User: How does a nanobody grip exposed strands and a loop where greasy side chains sit among charges of both signs? The target is an EfeO-type cupredoxin-like domain-containing protein from Actinomycetes.

Target: MKTVHALLLALLVLAGCSATPQASPPAEPLVLRLSVEQASPQRVEAVRGQAVELTVTSEQPVDVHVHGIDVLAKAESGKPAVLKFTVDRTGTFDVEAHPDTLLVQLVVR

Starting nanobody: EVQLVESGGGVVQPGGSLRLSCVASRINFATEAMAWYRQTPGNQRDWLATILASGETFYADSVKGRFTVSRDNAKNTVYLQMNSLRPEDTALYYCRDLFTDYWGQGTLVTVSS

Here is the predicted structure of the unmutated complex.
């Protein structure tokens, strides 16, 4: 009875530990700096699995949100928001400083 | 205006090592993301390595395990340590500030027997 439960726990642990990320193209990260005060929304291309780092500056306290992925960070004067993520699916993902400032659209292919 | 100056290039035998330096001026270097590229005649620049303001690093597969990018914020300098050099590493090497899109003038590395 107890040995059967131990085997099930071992299988779950093995399944949980079996994910090994492979190096994927592109290995080059997408690195952007964005300003809430000087926002000029652009569409920026990215590739699934690409590392992304967004640095968002603001003179006022704002929340920065990558919609569809739900990555959040805060920016304020002297303390930029830094958002690090990958996107594992295709689509267009809006980056917004709340409540209503579009910073960039990430077009992931 | 941002100014980037590479140095440390030279002639080295296969299997040898070189350390490249890139000194940045007229910028708050500590907040910048920096990258190294190389170029051979008639080809586009190839990305090699990126170092973020946090110190996190990324490498192209062709150089992973042989090259190491690092930074010294007190000296406004990014480095590329190149080990186990091969003839195909012969190129003009550039540093780049990813946020301002400024490039250096390049430093030449020649790997020849």
């Amino acid at each position: 009875m107890k040995t059967v439960h131990a085997l099930l726990l071992a299988l779950l642990v093995l399944a949980g530990c079996s994910a090994t990320p492979q190096a994927s193209p592109p290995a080059e990260p997408l690195v952007l700096r964005l300003s809430v005060e000087q926002a000029s929304p652009q569409r920026v291309e990215a590739v699934r699995g690409q590392a992304v780092e967004l640095t968002v500056t603001s003179e006022q306290p704002v929340d920065v949100h990558v919609h569809g992925i739900d990555v959040l960070a805060k920016a304020e004067s002297g303390k930029p928001a830094v958002l690090k993520f990958t996107v594992d699916r295709t689509g267009t993902f809006d980056v917004e400083a709340h409540p209503d400032t579009l910073l960039v659209q990430l077009v992931v292919r | 205006e941002v100014q980037l100056v590479e140095s440390g290039g030279g002639v080295v035998q296969p299997g040898g090592s070189l350390r490249l330096s890139c000194v940045a001026s007229r910028i708050n270097f500590a907040t910048e993301a920096m990258a190294w590229y190389r170029q051979t005649p008639g080809n586009q620049r190839d990305w090699l390595a990126t170092i973020l303001a946090s110190g996190e690093t990324f490498y192209a597969d062709s150089v992973k395990g042989r090259f190491t990018v690092s930074r010294d914020n007190a000296k406004n300098t990014v480095y590329l340590q190149m080990n186990s050099l091969r003839p195909e590493d012969t190129a003009l090497y550039y540093c780049r500030d990813l946020f301002t899109d400024y490039w250096g003038q390049g430093t030449l590395v020649t790997v020849s027997s």

Reply: It has to cover the nonpolar patches while giving nearby charges suitable partners. All structures and outcomes here are computed, with no experimental check. Numbering is sequential along each chain, not an antibody scheme, and residues are the binder's unless marked as the target's.

User: In the starting baseline, E32 in CDR1 forms a salt bridge with target R33, and L52 in CDR2 packs against target V31. Is E32W/L52R predicted to bind more strongly, more weakly or the same?

Reply: Far more weakly, with no reliable pose. Losing the ion pair or putting charge beside valine could each be responsible.

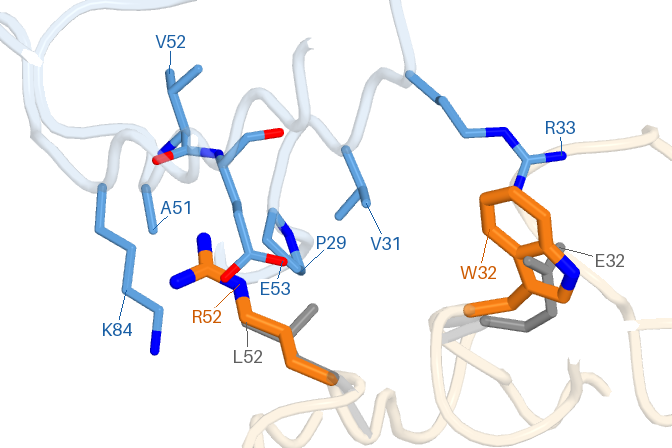
E32W/L52R laid onto the earlier pose near target V31 and R33, with old side chains gray, new ones orange and target residues blue. Here and below, any dashes link polar atoms that lie close in one sampled model; the text goes by what most predictions agree on, which may be fewer bonds.

User: Y59 in CDR2 grazes target A27, and L98 in CDR3 rests on target V31. Would dropping Y59N/L98E mean missing a better binder?

Reply: No, predicted binding declines sharply, and no convincing pose emerges. Glutamate probably suits valine poorly, though Y59N may contribute.

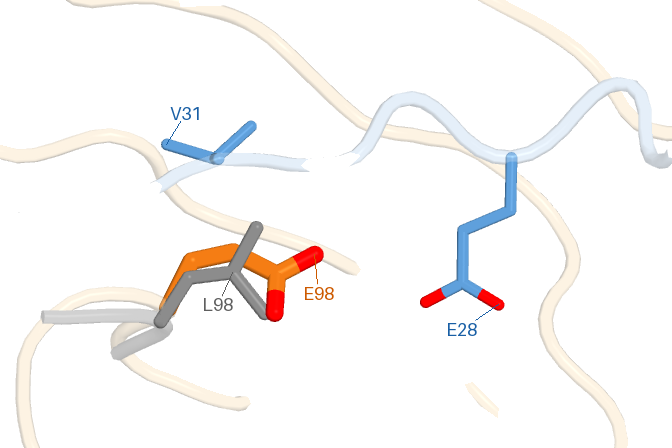
L98E with target E28 and V31.

User: E56 in CDR2 forms a salt bridge with target K84. Is E56T deleterious?

Reply: Yes, modelled binding weakens. Threonine only brushes that lysine, so the lost charge pairing is the likely cost.

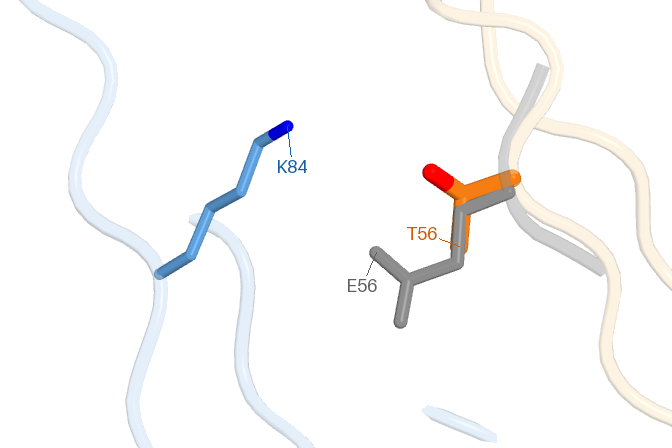
E56T with target K84.

User: A33 in CDR1 grazes target V31, while F99 in CDR3 lies across target V31, L32 and R33. Is A33V/F99Q stronger or weaker than the baseline?

Reply: Much weaker in the prediction, without a dependable pose. Glutamine may miss the ring's broad packing, or valine may crowd the interface.

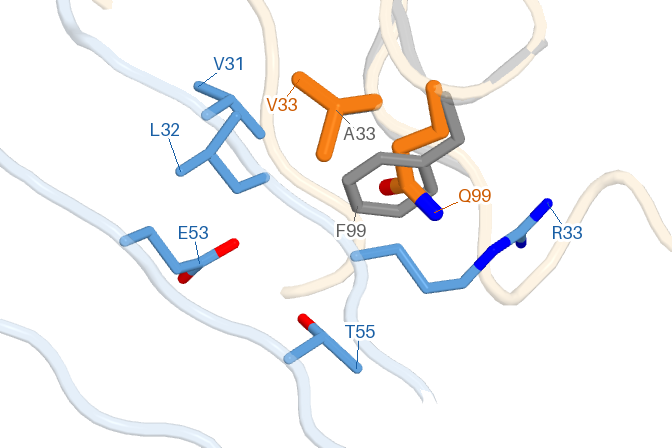
A33V/F99Q laid onto the earlier pose near target V31, L32 and R33.

User: F58 in CDR2 packs against target P29 and A51. Tell me plainly whether F58L helps or harms.

Reply: It harms predicted binding badly, leaving the pose uncertain. Leucine is also greasy, so a flat ring against proline seems to matter.

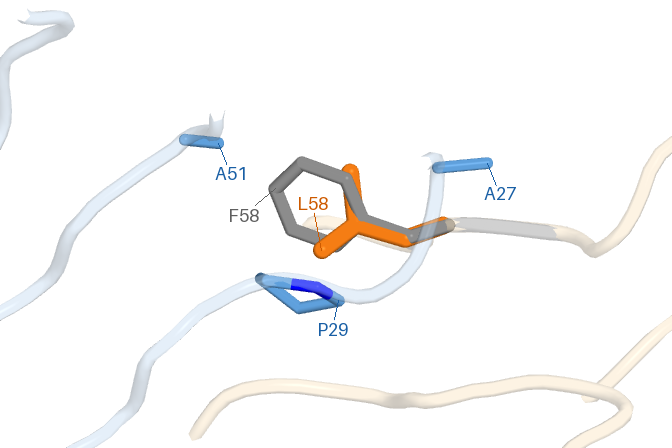
F58L laid onto the earlier pose near target P29 and A51.

User: L52 and F99 both contact target V31. Sort L52P/F99Y: stronger, weaker or no change?

Reply: Far stronger, as computed, and it becomes the baseline. Y99 keeps the phenylalanine's contacts, P52 packs on target E53, and S54 hydrogen-bonds to that glutamate. Framework Y37 adds packing on target E28. Proline may shape CDR2 favorably, but neither substitution can be credited alone.

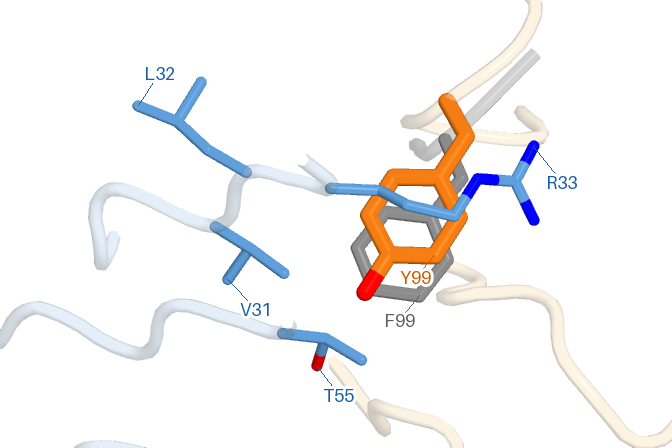
F99Y with target V31, L32 and R33.

User: S54 in CDR2 now bonds to target E53, and Y99 spans target V31 to R33. Would skipping S54Y/Y99D cost me a better binder?

Reply: No, expected binding declines. Y54 reaches target T55 and P80 but gives up the hydrogen bond, and D99 touches only target R33. Those losses probably outweigh the gains.

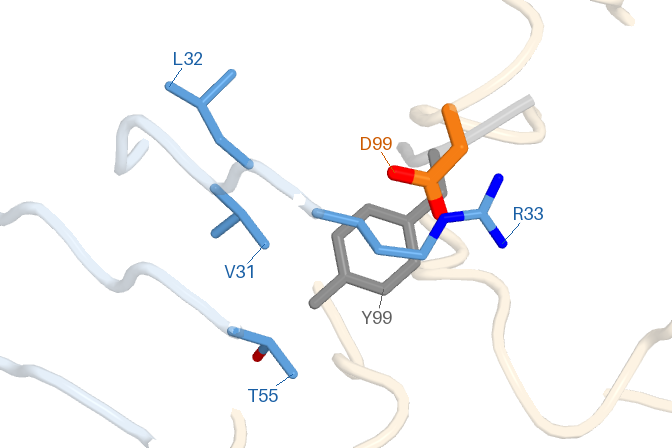
Y99D with target V31, L32 and R33.

User: P52 sits against target E53, and Y99 covers the neighboring strand. Is P52R/Y99V deleterious?

Reply: Yes, severely in the prediction, with no trustworthy pose. Arginine may not fit, or valine may be too small to replace the ring.

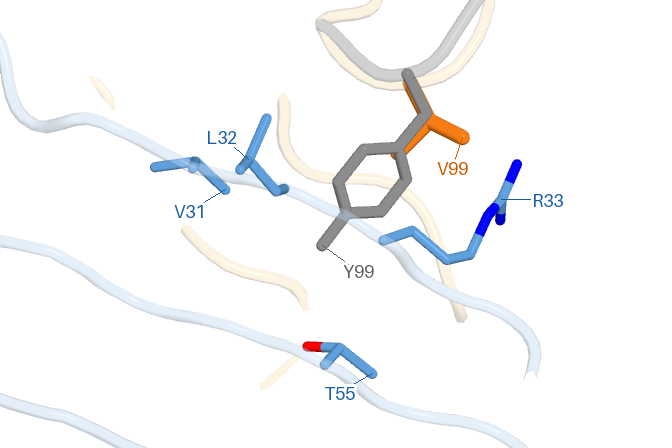
P52R/Y99V laid onto the earlier pose near target V31, L32 and R33.

User: E32 and E56 pair with target R33 and K84, with E56 also near the like-charged target E53. Is E32Y/E56Y stronger or weaker?

Reply: Weaker, as modelled. The pose shifts, Y32 just skims the arginine, and Y56 packs on the lysine. Rings apparently cannot compensate for losing both salt bridges.

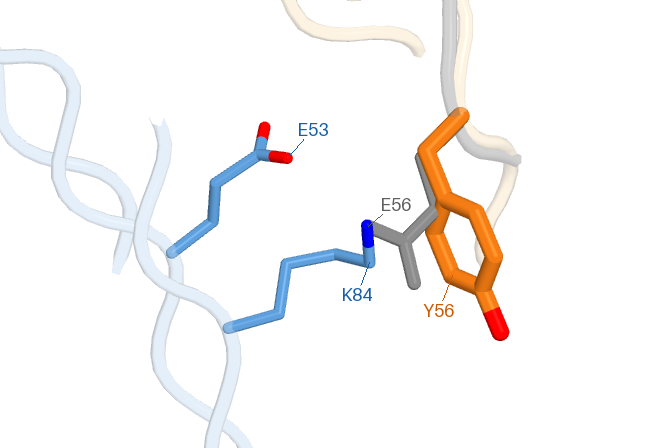
E56Y near target E53 and K84, with the old binder laid onto the new pose.

User: T50 in CDR2 touches target P29, and L98 touches target V31. Does T50V/L98N help or harm?

Reply: It greatly harms predicted binding, and no pose is convincing. Valine resembles threonine in shape, so polar asparagine is the likelier culprit, though that is unproven.

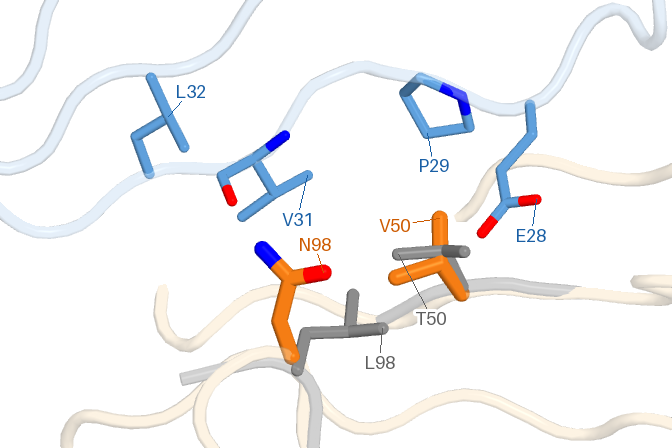
T50V/L98N laid onto the earlier pose near target P29 and V31.

User: E32 pairs with target R33, and A33 lightly touches target V31. Which bin for E32V/A33I: stronger, weaker or unchanged?

Reply: Far weaker by prediction, with the pose unresolved. The salt bridge is no longer possible, and isoleucine may need more room than alanine leaves.

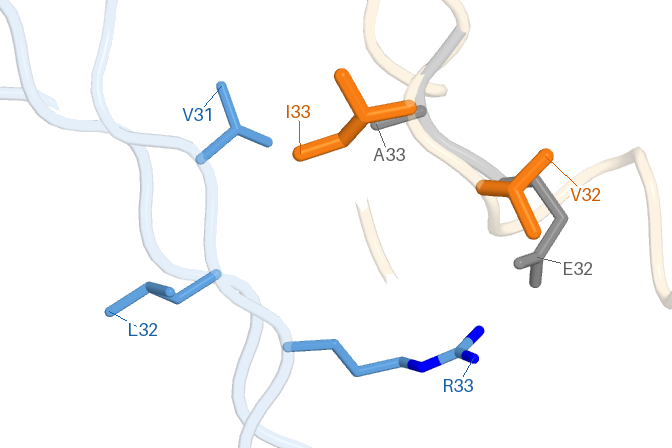
E32V/A33I laid onto the earlier pose near target V31 and R33.

User: L98 packs on target V31. If I leave out L98W, am I missing a better binder?

Reply: No, computed binding falls steeply. Tryptophan contacts target E28, P29 and V31, and even hydrogen-bonds to the valine's backbone. These contacts don't explain the loss, though bulk may strain the fit.

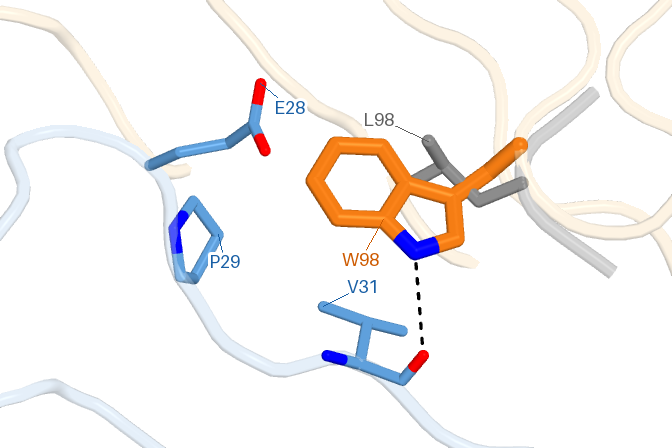
L98W with target E28, P29 and V31.

User: E56 bridges to target K84 while lying near target E53. Is E56D deleterious?

Reply: No, it is predicted to be advantageous and becomes the baseline. Aspartate keeps the bridge and packs on both residues, although the like charge remains close. T31 in CDR1 gains hydrogen bonds to target R33, and P52 gains packing on target V31. The shorter acid may let the binder sit more snugly.

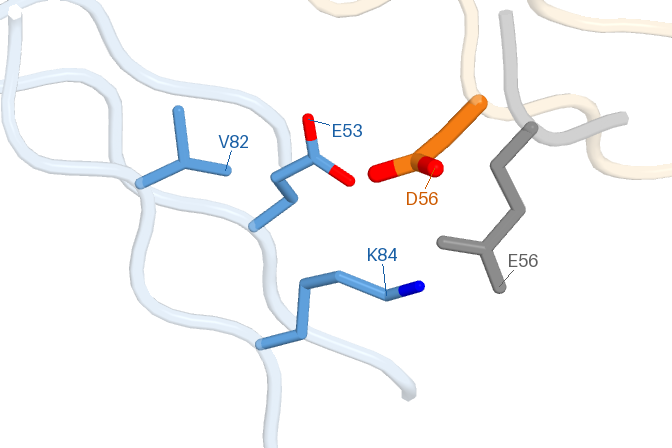
E56D with target E53, V82 and K84.

User: D56 holds that bridge, and F58 rests on target P29. Is D56S/F58G stronger or weaker than the baseline?

Reply: Much weaker in the model, with no credible pose. It removes both an acid and a ring, and either loss probably hurts.

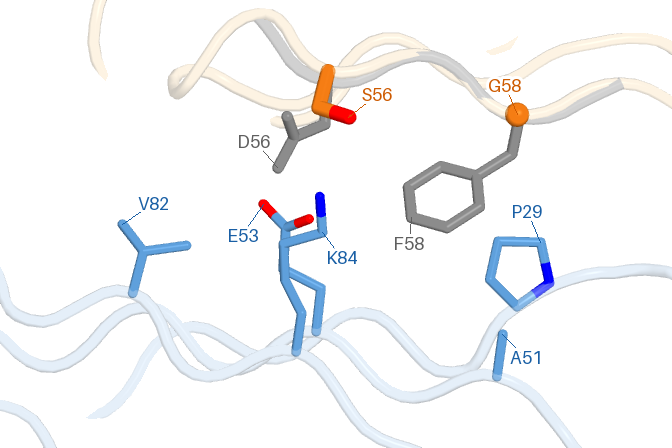
D56S/F58G laid onto the earlier pose near target P29 and K84.

User: T50 and F58 both pack on target P29. Plainly, does T50I/F58Y help or harm?

Reply: It helps predicted binding and is carried forward. I50 covers target E28 and P29. Y58 packs on target P29, A51 and E53, and hydrogen-bonds to the glutamate. Added packing and the new hydroxyl could both contribute.

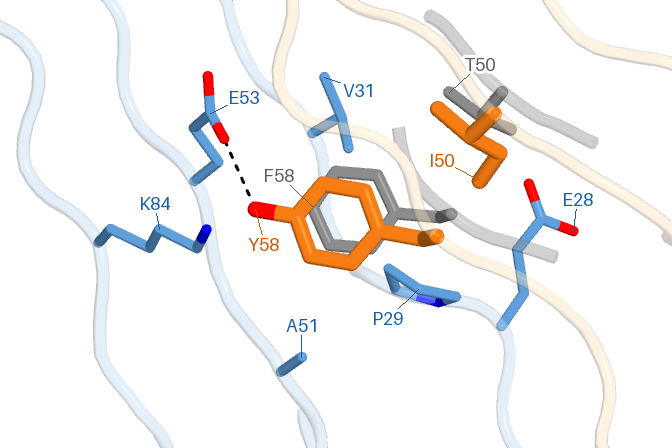
T50I/F58Y with target E28, P29, A51 and E53.

User: R96 in CDR3 forms a salt bridge with target E28. Sort R96K: stronger, weaker or no change?

Reply: Essentially no predicted change, so R96 stays. Lysine makes no lasting target contact, which suggests this bridge contributes little.

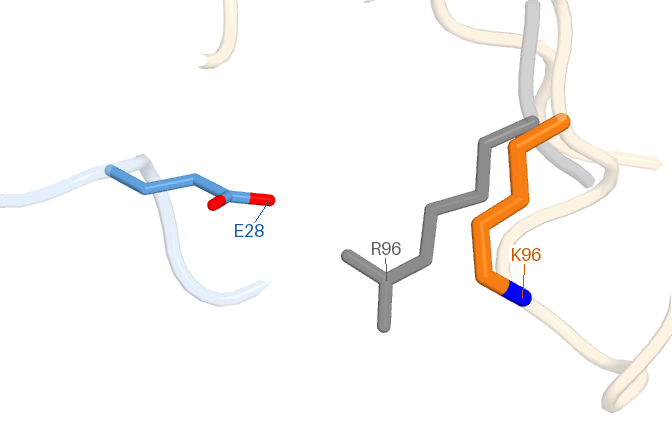
R96K with target E28.

User: A33 grazes target V31, and L98 packs against it. Would dropping A33V/L98D lose a better binder?

Reply: No, expected binding declines heavily, with no reliable pose. Aspartate would face a greasy valine with the acidic target E28 nearby, though crowding from A33V could also matter.

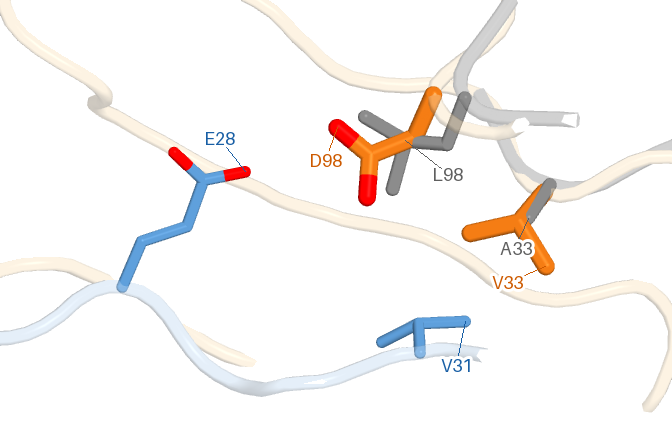
A33V/L98D laid onto the earlier pose near target E28 and V31.

User: With L98 still on target V31, is L98V deleterious?

Reply: No, it is about neutral in the prediction, and L98 stays. V98 only brushes target V31, but I50 now packs there, perhaps compensating.

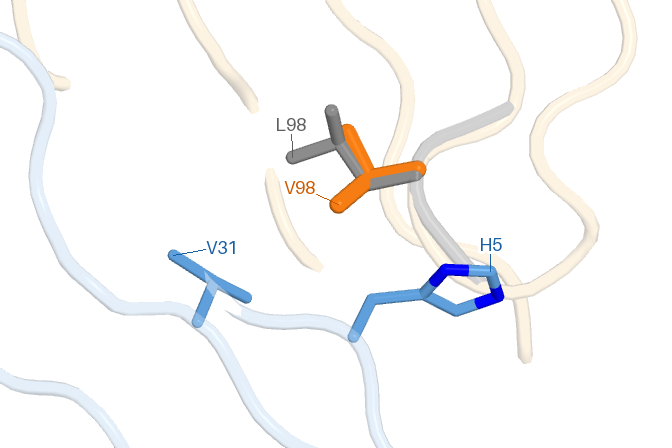
L98V near target H5 and V31, with the old binder laid onto the new pose.

User: Which design comes out best overall?

Reply: The one carrying T50I/L52P/E56D/F58Y/F99Y, predicted to bind far better than the start, with a confidently modelled interface.

Final nanobody: EVQLVESGGGVVQPGGSLRLSCVASRINFATEAMAWYRQTPGNQRDWLAIIPASGDTYYADSVKGRFTVSRDNAKNTVYLQMNSLRPEDTALYYCRDLYTDYWGQGTLVTVSS

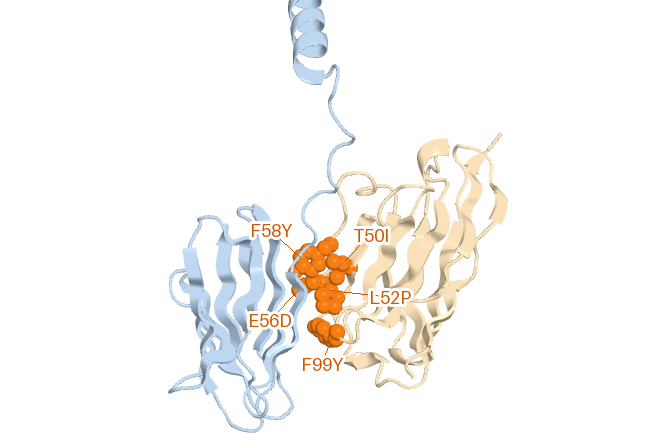
The final complex, with the target pale blue, the binder pale orange and side chains that differ from the start as orange spheres.

User: So what does this target want from a binder?

Reply: The predictions favor nonpolar cover for target P29 and V31, flanked by acids. Keep aromatic rings at 58 and 99 and a modest aliphatic side chain at 98. I50 and P52 fill out the packing, though each arrives alongside another substitution, and framework Y37 and W47 lie against the loop around target E28.

Position 56 favors an acid facing target K84, preferably aspartate. E32 pairs with target R33, while the hydroxyls of S54 and Y58 serve target E53. The salt bridge from R96 looks dispensable.

Avoid tryptophan at 98, leucine at 58 and removing the charge at 56. Polar residues at 98, nonaromatic ones at 99, arginine at 52, replacing E32 and enlarging A33 also look unfavorable, although that evidence comes only from paired substitutions.